# Side-chain replacements in a minibinder for a Pseudomonas oxidoreductase

The target was an NAD(P)H-dependent oxidoreductase from Pseudomonas.

Target sequence: MILCFPIYWYSVPAILKGWIDRVFVSGMFYGGRRIFELGGMQGKRALVCATVGGREKMFSNDGIHGDLRELLRPLLKGTLGYTGFDVLDPFFVYHVPYIDDASRKEILDQWRDVLSNIKQRQMLKMPVTGDYDQNFENCIAEKYQ

Starting binder sequence: MTITLDDGFGIDHHLHIHIAKNGDDDVLVVNVSASRDDGDDDDLPPLLQISVDEDGELEPYWSRN

Predicted complex (target, then binder):
Amino acid sequence: MILCFPIYWYSVPAILKGWIDRVFVSGMFYGGRRIFELGGMQGKRALVCATVGGREKMFSNDGIHGDLRELLRPLLKGTLGYTGFDVLDPFFVYHVPYIDDASRKEILDQWRDVLSNIKQRQMLKMPVTGDYDQNFENCIAEKYQ
Amino acid sequence: MTITLDDGFGIDHHLHIHIAKNGDDDVLVVNVSASRDDGDDDDLPPLLQISVDEDGELEPYWSRN
């Protein structure tokens, strides 16, 4: 699944959120303990392509907005990861209202390259249910001790 | 499939949903776009999207310019 949208208020546009709320139903997408790697979309990939008006450095850890992947964590982890997708590293495009035609062409070529190599694209790390206790309250995996 | 939400301020918001090919795989593509009711979209920011070409393959494009 590929989602393409402009970021509104550190989030998805309202029309996309409405579609997610209506389509990502319990049973098919998740249920009970069937979350994250056990979710209904396990074995399927999700790729987010998102655009912002601000410069890339404004979305750095030291920038005024902070890290863009963290801002989208409700979508990337809380929605796509939670329902079992392999969440591919998002494709972000910055400063969109102000980029020139040469930069637009270059970005389009980069996006084509991502789409052609989608199976090799790095995945975001998600919680693994087996690393947690039966109530999902504490991480019990050795690597966190 | 297209879902449209009129914002009441002369802008329509669209959700375009396609199934397209990416090599041997079928891919569900969901794009968000916007347009003005009068068709004068020059002041709306460009959107990076995916369409489907005549062969059913993914075609990335800029929605404006």

All structures and binding outcomes described here were computed, not measured.

## Leu5 to Gln and Leu47 to Val

Once Leu5 to Gln and Leu47 to Val were introduced into the binder, its predicted interaction with the target strengthened. Position 5, in the first strand, only grazed target Ile15 with either side chain. In a binder loop, Leu47 had rested against target Pro6, whereas Val47 also met Phe5. The shorter side chain may have seated the loop better, although the paired replacements left the credit uncertain. This mutant became the parent sequence.

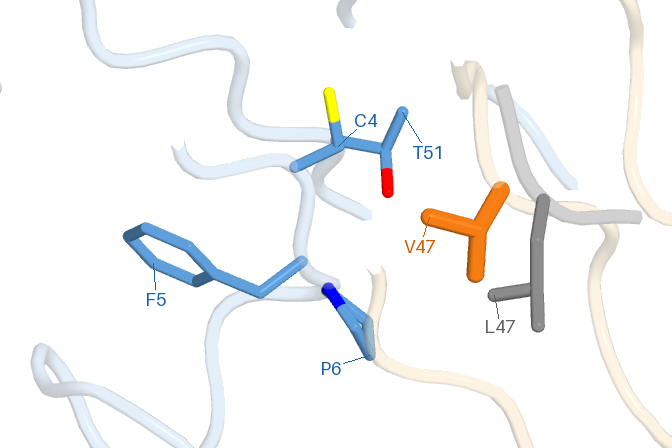
Leu47 to Val, with the old side chain in gray, the new one in orange, and target Cys4, Phe5, Pro6 and Thr51 in blue. Dashes in these pictures mark polar contacts in a single prediction; the text counts only contacts that most of the models share.

## Val32 to Leu

Val32 to Leu yielded a binder predicted to grip the target less firmly than the parent sequence did. This third-strand position kept its backbone hydrogen bond with target Cys4 and its contacts with Phe5, Pro6, Pro13 and Ile15, but lost Leu16. Valine branches close to the backbone and favors strands, and its compact shape probably suited this nonpolar patch better. Val32 was retained.

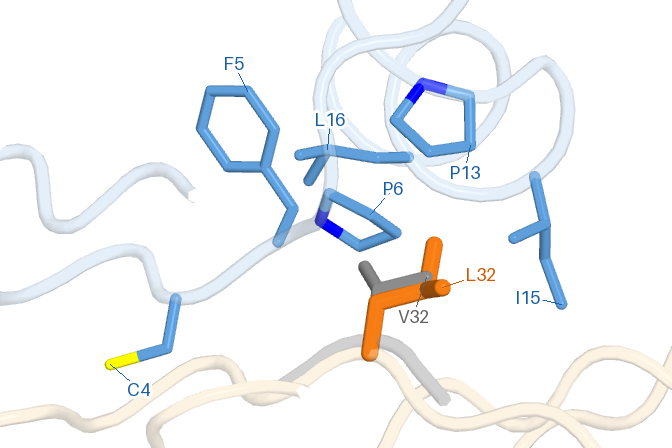
Val32 to Leu among target Cys4, Phe5, Pro6, Pro13, Ile15 and Leu16.

## His18 to Phe and Ile19 to Leu

In the mutant carrying His18 to Phe and Ile19 to Leu, predicted recognition of the target was essentially intact. Neither of these second-strand positions touched the target consistently, before or after, which probably explained the indifference. A hydrogen bond appeared between binder His13 and target Tyr8 without evident benefit, and the replacements were not kept.

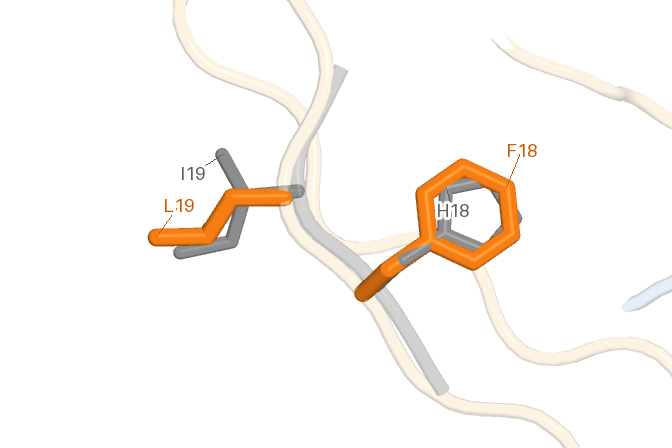
His18 to Phe and Ile19 to Leu, with no target residue near enough to be drawn.

## Ile50 to Thr

A replacement was made in the binder's fourth strand: Ile50 to Thr. The computed outcome for binding was little or no change. Isoleucine had lain against target Ile2, Cys4, Trp111 and Leu115; threonine kept the Leu115 contact and formed a hydrogen bond to Trp111. That bond, along with new contacts made by binder Leu28, Leu48 and Leu58, may have offset the lost nonpolar surface. The parent sequence stood.

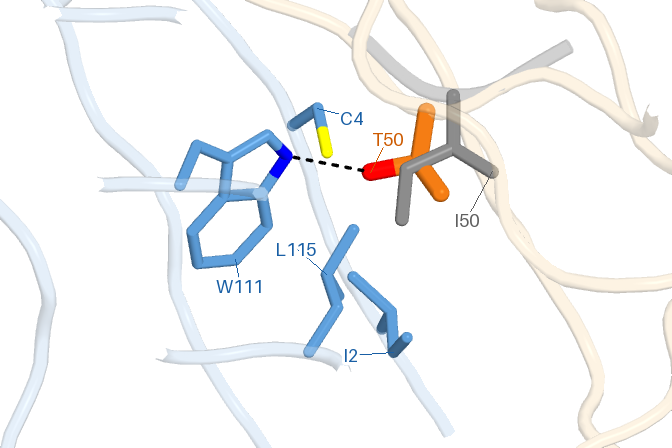
Ile50 to Thr beside target Ile2, Cys4, Trp111 and Leu115.

## Asp25 to Glu and Ser33 to Asp

In a word, the prediction for Asp25 to Glu with Ser33 to Asp, both in the third strand, was better. Asp25 had formed a salt bridge with target Lys119. The longer Glu25 lay along that lysine and bridged to target Arg45, while binder Asp24 took over the pairing with Lys119. Position 33 made no lasting contact in either form. Broader charge pairing was a plausible contribution, but this mutant did not separate the replacements. Both were carried forward.

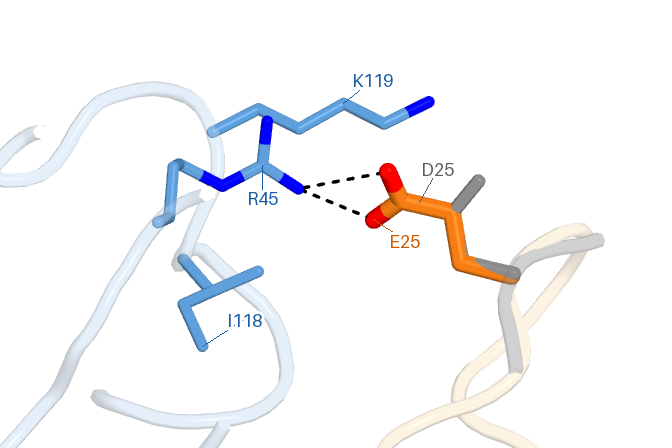
Asp25 to Glu near target Arg45, Ile118 and Lys119.

## Ile50 to Val

With Ile50 to Val in place, the modelled interaction grew stronger. Valine gave up target Cys4 but stayed against Ile2, Trp111 and Leu115. Elsewhere, binder Leu58 reached target Ile2, binder Leu28 met target Trp19, and binder Glu25 added a salt bridge to target Lys119.

A smaller residue at position 50 may have let its neighbors settle closer. Threonine, of similar size, had brought the same Leu28 and Leu58 contacts in the preceding parent without a net gain, suggesting that nonpolar character mattered too. Val50 entered the parent sequence.

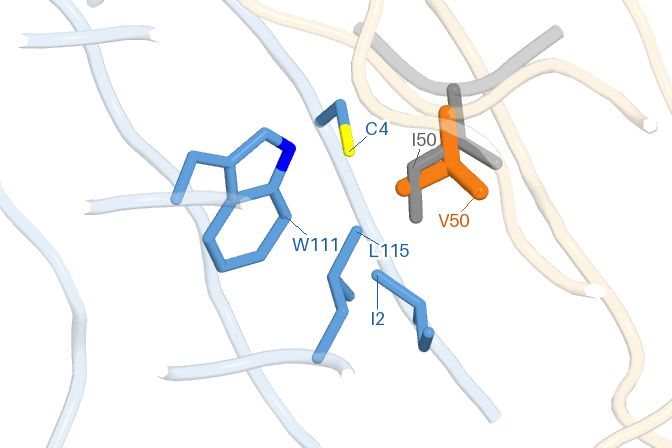
Ile50 to Val beside target Ile2, Cys4, Trp111 and Leu115.

## Asn22 to Asp and Asp40 to Asn

Asn22 to Asp with Asp40 to Asn gave a binder expected to hold the target about as firmly as the parent sequence did. Position 22, in the second strand, merely skimmed target Leu115, Ile118 and Lys119 as either residue, and loop position 40 remained uninvolved. The new carboxylate formed no salt bridge with target Lys119, and binder Asp24 lost its own. Neither replacement was adopted.

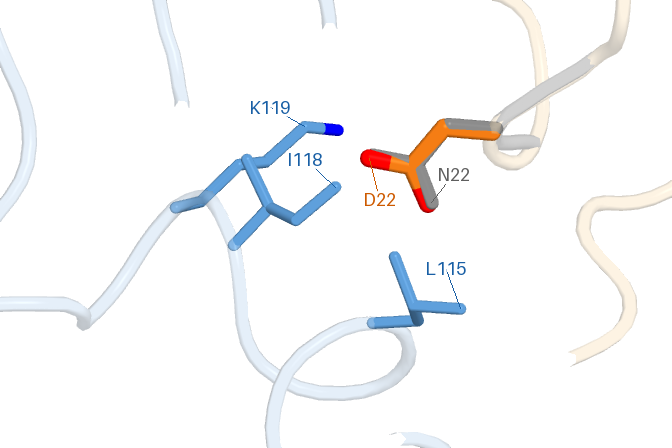
Asn22 to Asp near target Leu115, Ile118 and Lys119.

## Val47 to His and Leu48 to Phe

In the mutant combining Val47 to His and Leu48 to Phe, predicted recognition was far poorer. Val47 had fitted against target Phe5 and Pro6, whereas histidine only brushed Pro6 and Thr51. In the fourth strand, Phe48 kept leucine's contacts with target Cys49, Phe91, Val93 and Trp111 and added Ile107 and Leu108. However, the adjacent binder Gln49 lost its contact with target Cys4 and its backbone hydrogen bond to Trp111. Either ring, or both, may have displaced this stretch of chain, and the mutant was set aside.

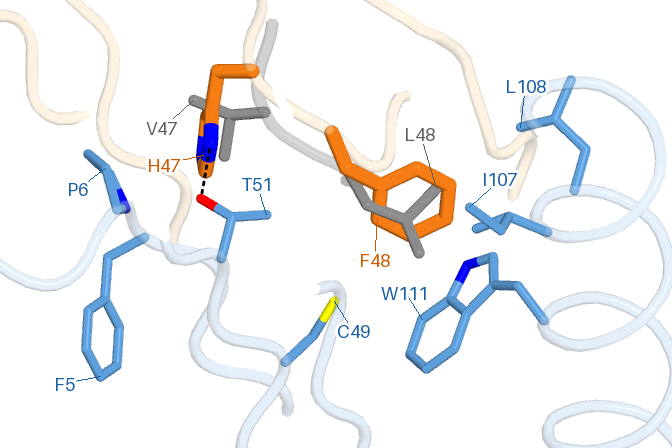
Leu48 to Phe and Val47 to His with target Phe5, Pro6, Cys49, Thr51, Ile107, Leu108 and Trp111.

## Thr4 to Met and Pro60 to Phe

The binder received Thr4 to Met and Pro60 to Phe. The result was a steep decline in predicted binding. Position 4, in the first strand, remained at the fringe of target Ile15. Pro60, in the fifth, had nestled against Leu108, Trp111, Arg112 and Leu115 of a target helix, and phenylalanine retained only Trp111 and Leu115. A poor fit of the large ring seemed the likelier cause, though it was not tested alone. Both replacements were dropped.

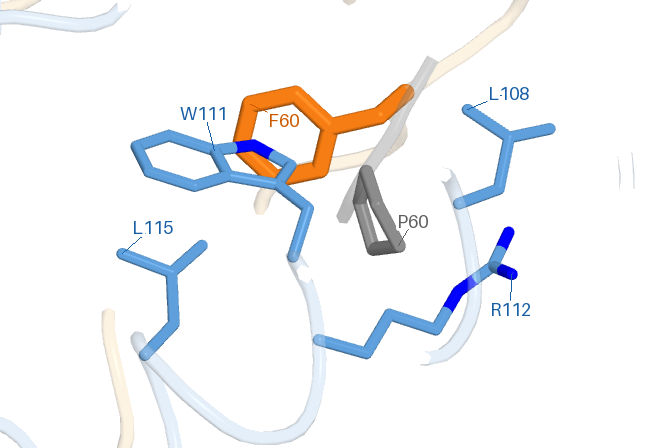
Pro60 to Phe against target Leu108, Trp111, Arg112 and Leu115.

## Val47 to Leu and Pro60 to Val

The computed verdict on Val47 to Leu with Pro60 to Val was, in a word, worse. Restoring leucine at position 47 removed the contact with target Phe5. Val60 touched target Leu108, Trp111 and Arg112 and gained a backbone hydrogen bond to Arg112, but no longer reached Leu115. Binder Leu48 also parted from target Phe91 and Val93. Either replacement could have loosened the nonpolar fit, and the parent sequence was kept.

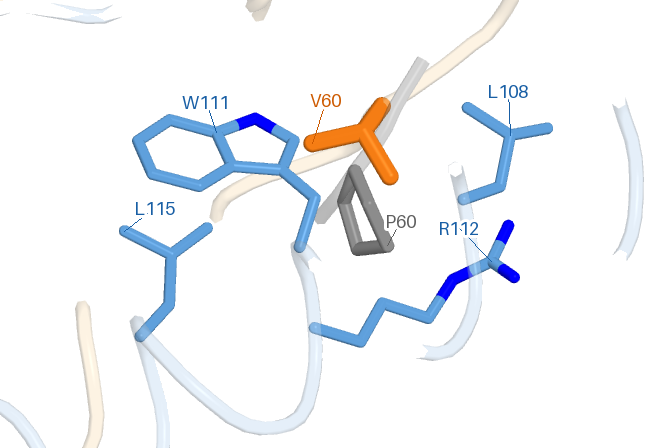
Pro60 to Val against target Leu108, Trp111, Arg112 and Leu115.

## Glu25 to Asp

Once Glu25 to Asp was introduced, the predicted interaction persisted almost unaltered. The shorter acid still paired with target Lys119, although its bridge to Arg45 disappeared, as did that between binder Asp24 and target Lys119. These additional salt bridges therefore seemed dispensable, perhaps because water competes well for charged groups. The result also cautioned against assigning the earlier gain, obtained together with Ser33 to Asp, to glutamate alone. Glu25 stayed in the parent sequence.

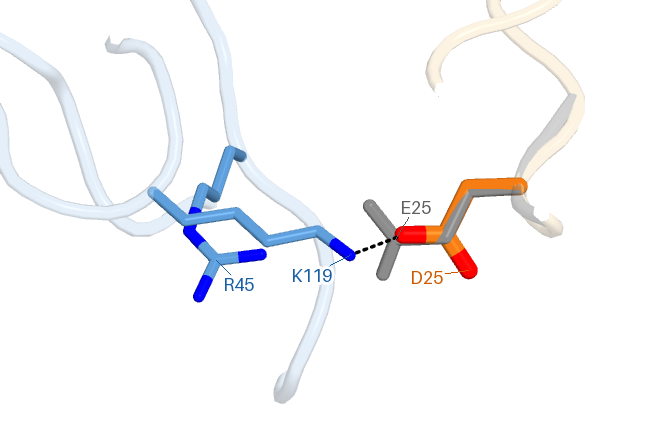
Glu25 to Asp near target Arg45 and Lys119.

## Leu28 to Tyr and Val32 to Ala

Leu28 to Tyr with Val32 to Ala produced a binder with a weaker modelled grip than the parent sequence. The third strand kept its backbone hydrogen bonds to target Ile2 and Cys4. Tyr28, however, touched target Met1 without reaching Trp19, and Ala32 retained target Phe5 while losing Pro6, Pro13 and Leu16. Strand pairing apparently needed support from well-fitted side chains, although the cost could not be divided between the replacements. Neither was retained.

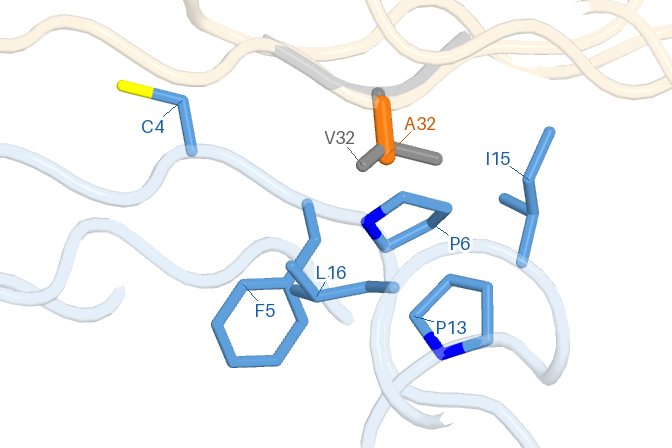
Val32 to Ala among target Cys4, Phe5, Pro6, Pro13, Ile15 and Leu16.

## Asn22 to Asp

In the mutant bearing only Asn22 to Asp, computed recognition was about the same. The residue again stayed at the margin of target Leu115, Ile118 and Lys119, and binder Asp24 again lost its salt bridge. This made it unlikely that Asp40 to Asn had masked a substantial effect in the earlier pair. The parent sequence kept Asn22.

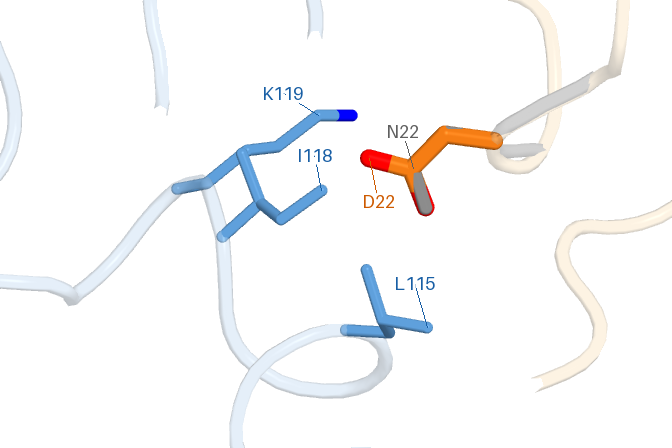
Asn22 to Asp beside target Leu115, Ile118 and Lys119.

## Val52 to Lys

The fourth strand was altered by Val52 to Lys, and predicted binding showed no appreciable change. Neither residue engaged the target steadily, and contacts elsewhere were undisturbed. The switch from a small nonpolar side chain to a long charged one was presumably tolerated because it lay outside the interface. It was not carried forward.

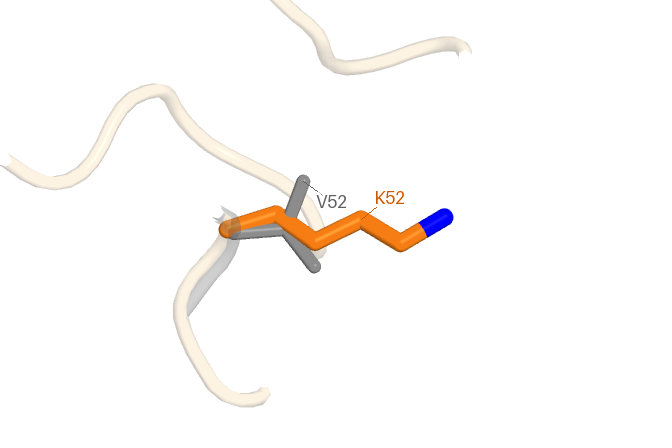
Val52 to Lys, with no target residue close enough to appear.

## Val47 to Ile

Summed up in a word, the prediction for Val47 to Ile was worse. Isoleucine met target Phe5 and Pro6 just as valine had, so the contacts did not explain the decline. Because both residues are nonpolar and branch at the same carbon, this single replacement suggested that the loop had little room for an extra carbon. Val47 remained.

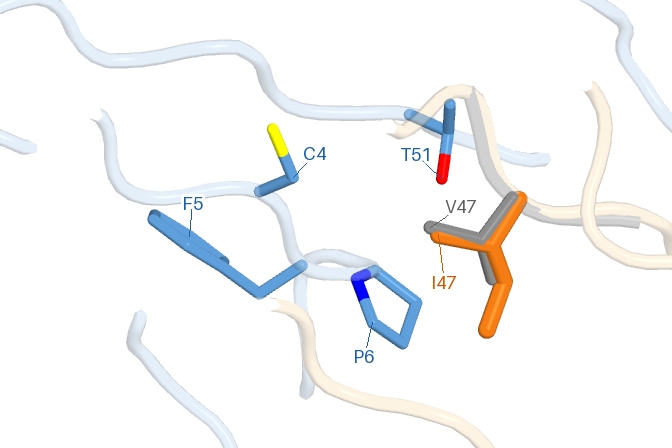
Val47 to Ile beside target Cys4, Phe5, Pro6 and Thr51.

## Asn22 to Leu and Val47 to Ile

When Asn22 to Leu and Val47 to Ile were introduced together, the modelled interaction weakened greatly. Leu22 made a definite contact with target Ile118, which asparagine had only grazed, and Ile47 still met target Phe5 and Pro6. Meanwhile, binder Asp24 lost its bridge to target Lys119, and binder Val50 drew away from target Ile2. The decline was larger than with Ile47 alone, hinting that Leu22 added a penalty in this setting despite its new contact. The parent sequence was unchanged.

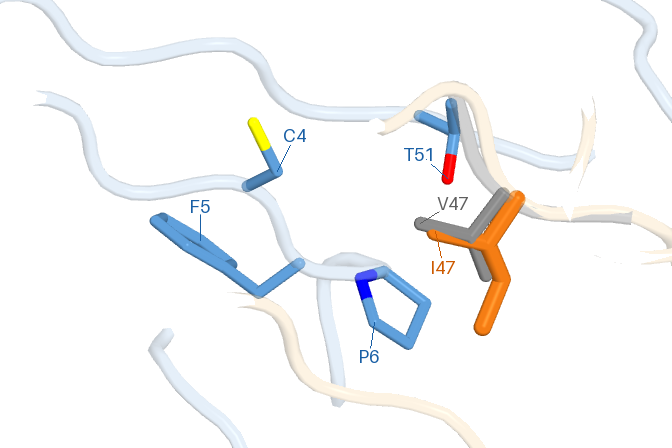
Val47 to Ile with target Cys4, Phe5, Pro6 and Thr51.

## Pro45 to Val and Glu59 to Pro

Pro45 to Val with Glu59 to Pro yielded a binder predicted to hold the target far less firmly than the parent sequence did. Loop residue Pro45 had lightly touched target Val96 and Pro97, and fifth-strand Glu59 had formed a salt bridge with target Arg112. Neither new residue kept a stable contact. Backbone effects may also have contributed, since removing a proline frees a loop, while placing one in a strand removes a hydrogen-bond donor. The separate effects were unresolved, and both replacements were discarded.

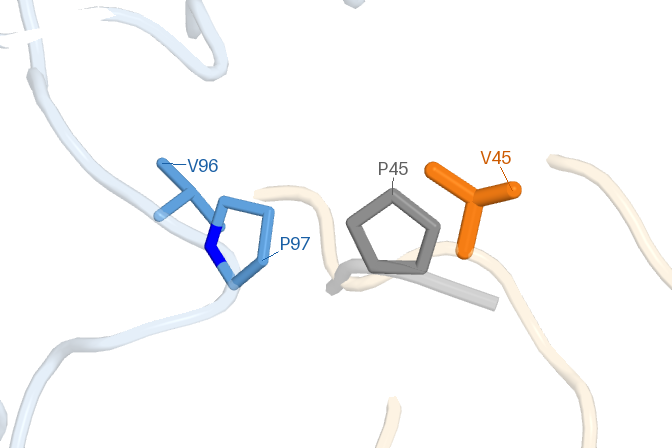
Pro45 to Val near target Val96 and Pro97.

## Val27 to Ala

In the Val27 to Ala mutant, recognition of the target was predicted to be poorer. This third-strand position still touched target Ile2, but binder Val50 lost its contact with that residue, and binder Leu28 lost target Trp19. Alanine offers less nonpolar surface and favors strands less than valine does, and either property could have weakened the surrounding fit. Val27 was kept.

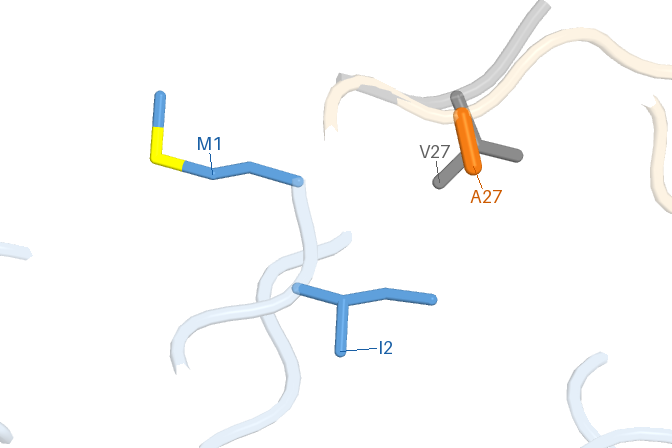
Val27 to Ala beside target Met1 and Ile2.

## Gln5 to Glu and Leu48 to His

The binder was given Gln5 to Glu and Leu48 to His. The outcome was a large fall in computed binding. Glu5 lay more fully against target Ile15 than glutamine had. His48 kept target Cys49, Val93 and Trp111 and gained Ile107 and Leu108 but lost Phe91, while binder Gln49 lost its backbone hydrogen bond to target Trp111. That bond had also vanished in the Phe48 mutant, so a ring may have fitted poorly here, with histidine's polarity a further possible cost. An effect of Glu5 could not be excluded, and neither replacement was kept.

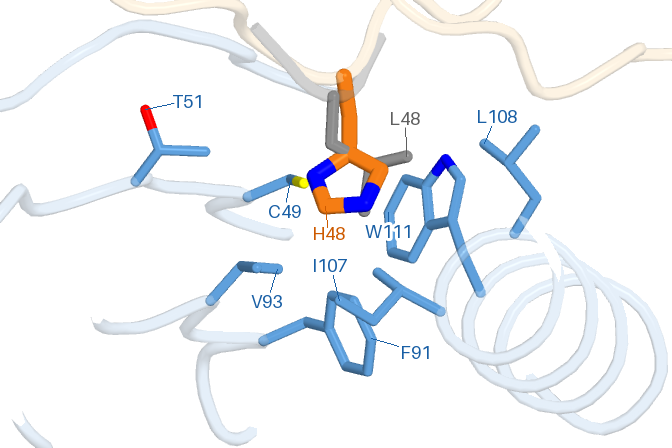
Leu48 to His among target Cys49, Thr51, Phe91, Val93, Ile107, Leu108 and Trp111.

## The resulting binder and the target's preferences

The best design combined Leu5 to Gln, Asp25 to Glu, Ser33 to Asp, Leu47 to Val and Ile50 to Val. Its predicted binding was far better than that of the starting binder, and its interface was modelled with confidence.

Final binder sequence: MTITQDDGFGIDHHLHIHIAKNGDEDVLVVNVDASRDDGDDDDLPPVLQVSVDEDGELEPYWSRN

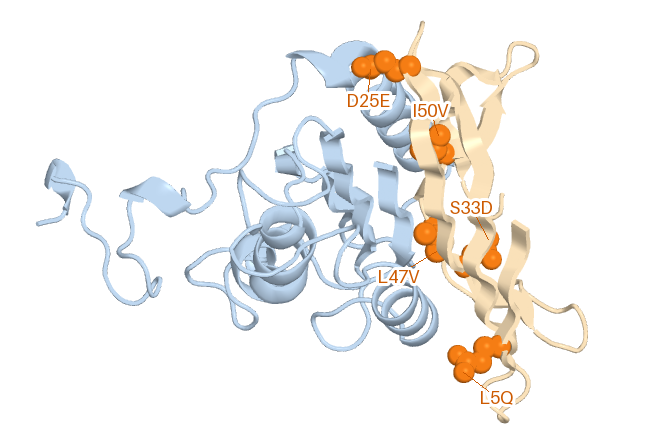
The whole final complex, with the target in pale blue, the binder in pale orange, and side chains that differ from the start as orange spheres.

The predictions favored a binder that paired a strand with the target and surrounded it with closely fitted nonpolar side chains. Binder Leu28, Val30 and Val32 supplied the backbone hydrogen bonds to target Ile2 and Cys4. Together with binder Leu15 and Ile17, they also covered the surface around target Leu16 and Trp19. Valine was preferred to alanine at binder position 27, to leucine at 32, and to isoleucine at 47 and 50, so neither adding nor removing bulk was a general remedy.

Along the target helix bearing Trp111, the favored design used binder Leu48, Val50, Leu58, Pro60 and Trp62. Acidic binder residues complemented nearby charges, with Glu59 facing target Arg112 and either Asp or Glu at position 25 facing target Lys119. Replacements confined to positions with little or no target contact generally made little difference.

The predictions argued against enlarging binder Val32 or Val47 and against trimming Val27. With less certainty, because the evidence came from paired replacements, they also disfavored aromatic rings at binder positions 28, 48 and 60, alanine at 32, leucine at 22, proline at 59, and the loss of Pro45 or Pro60. Overall, they favored side chains that preserved the fit of their neighbors over those that simply touched more of the target.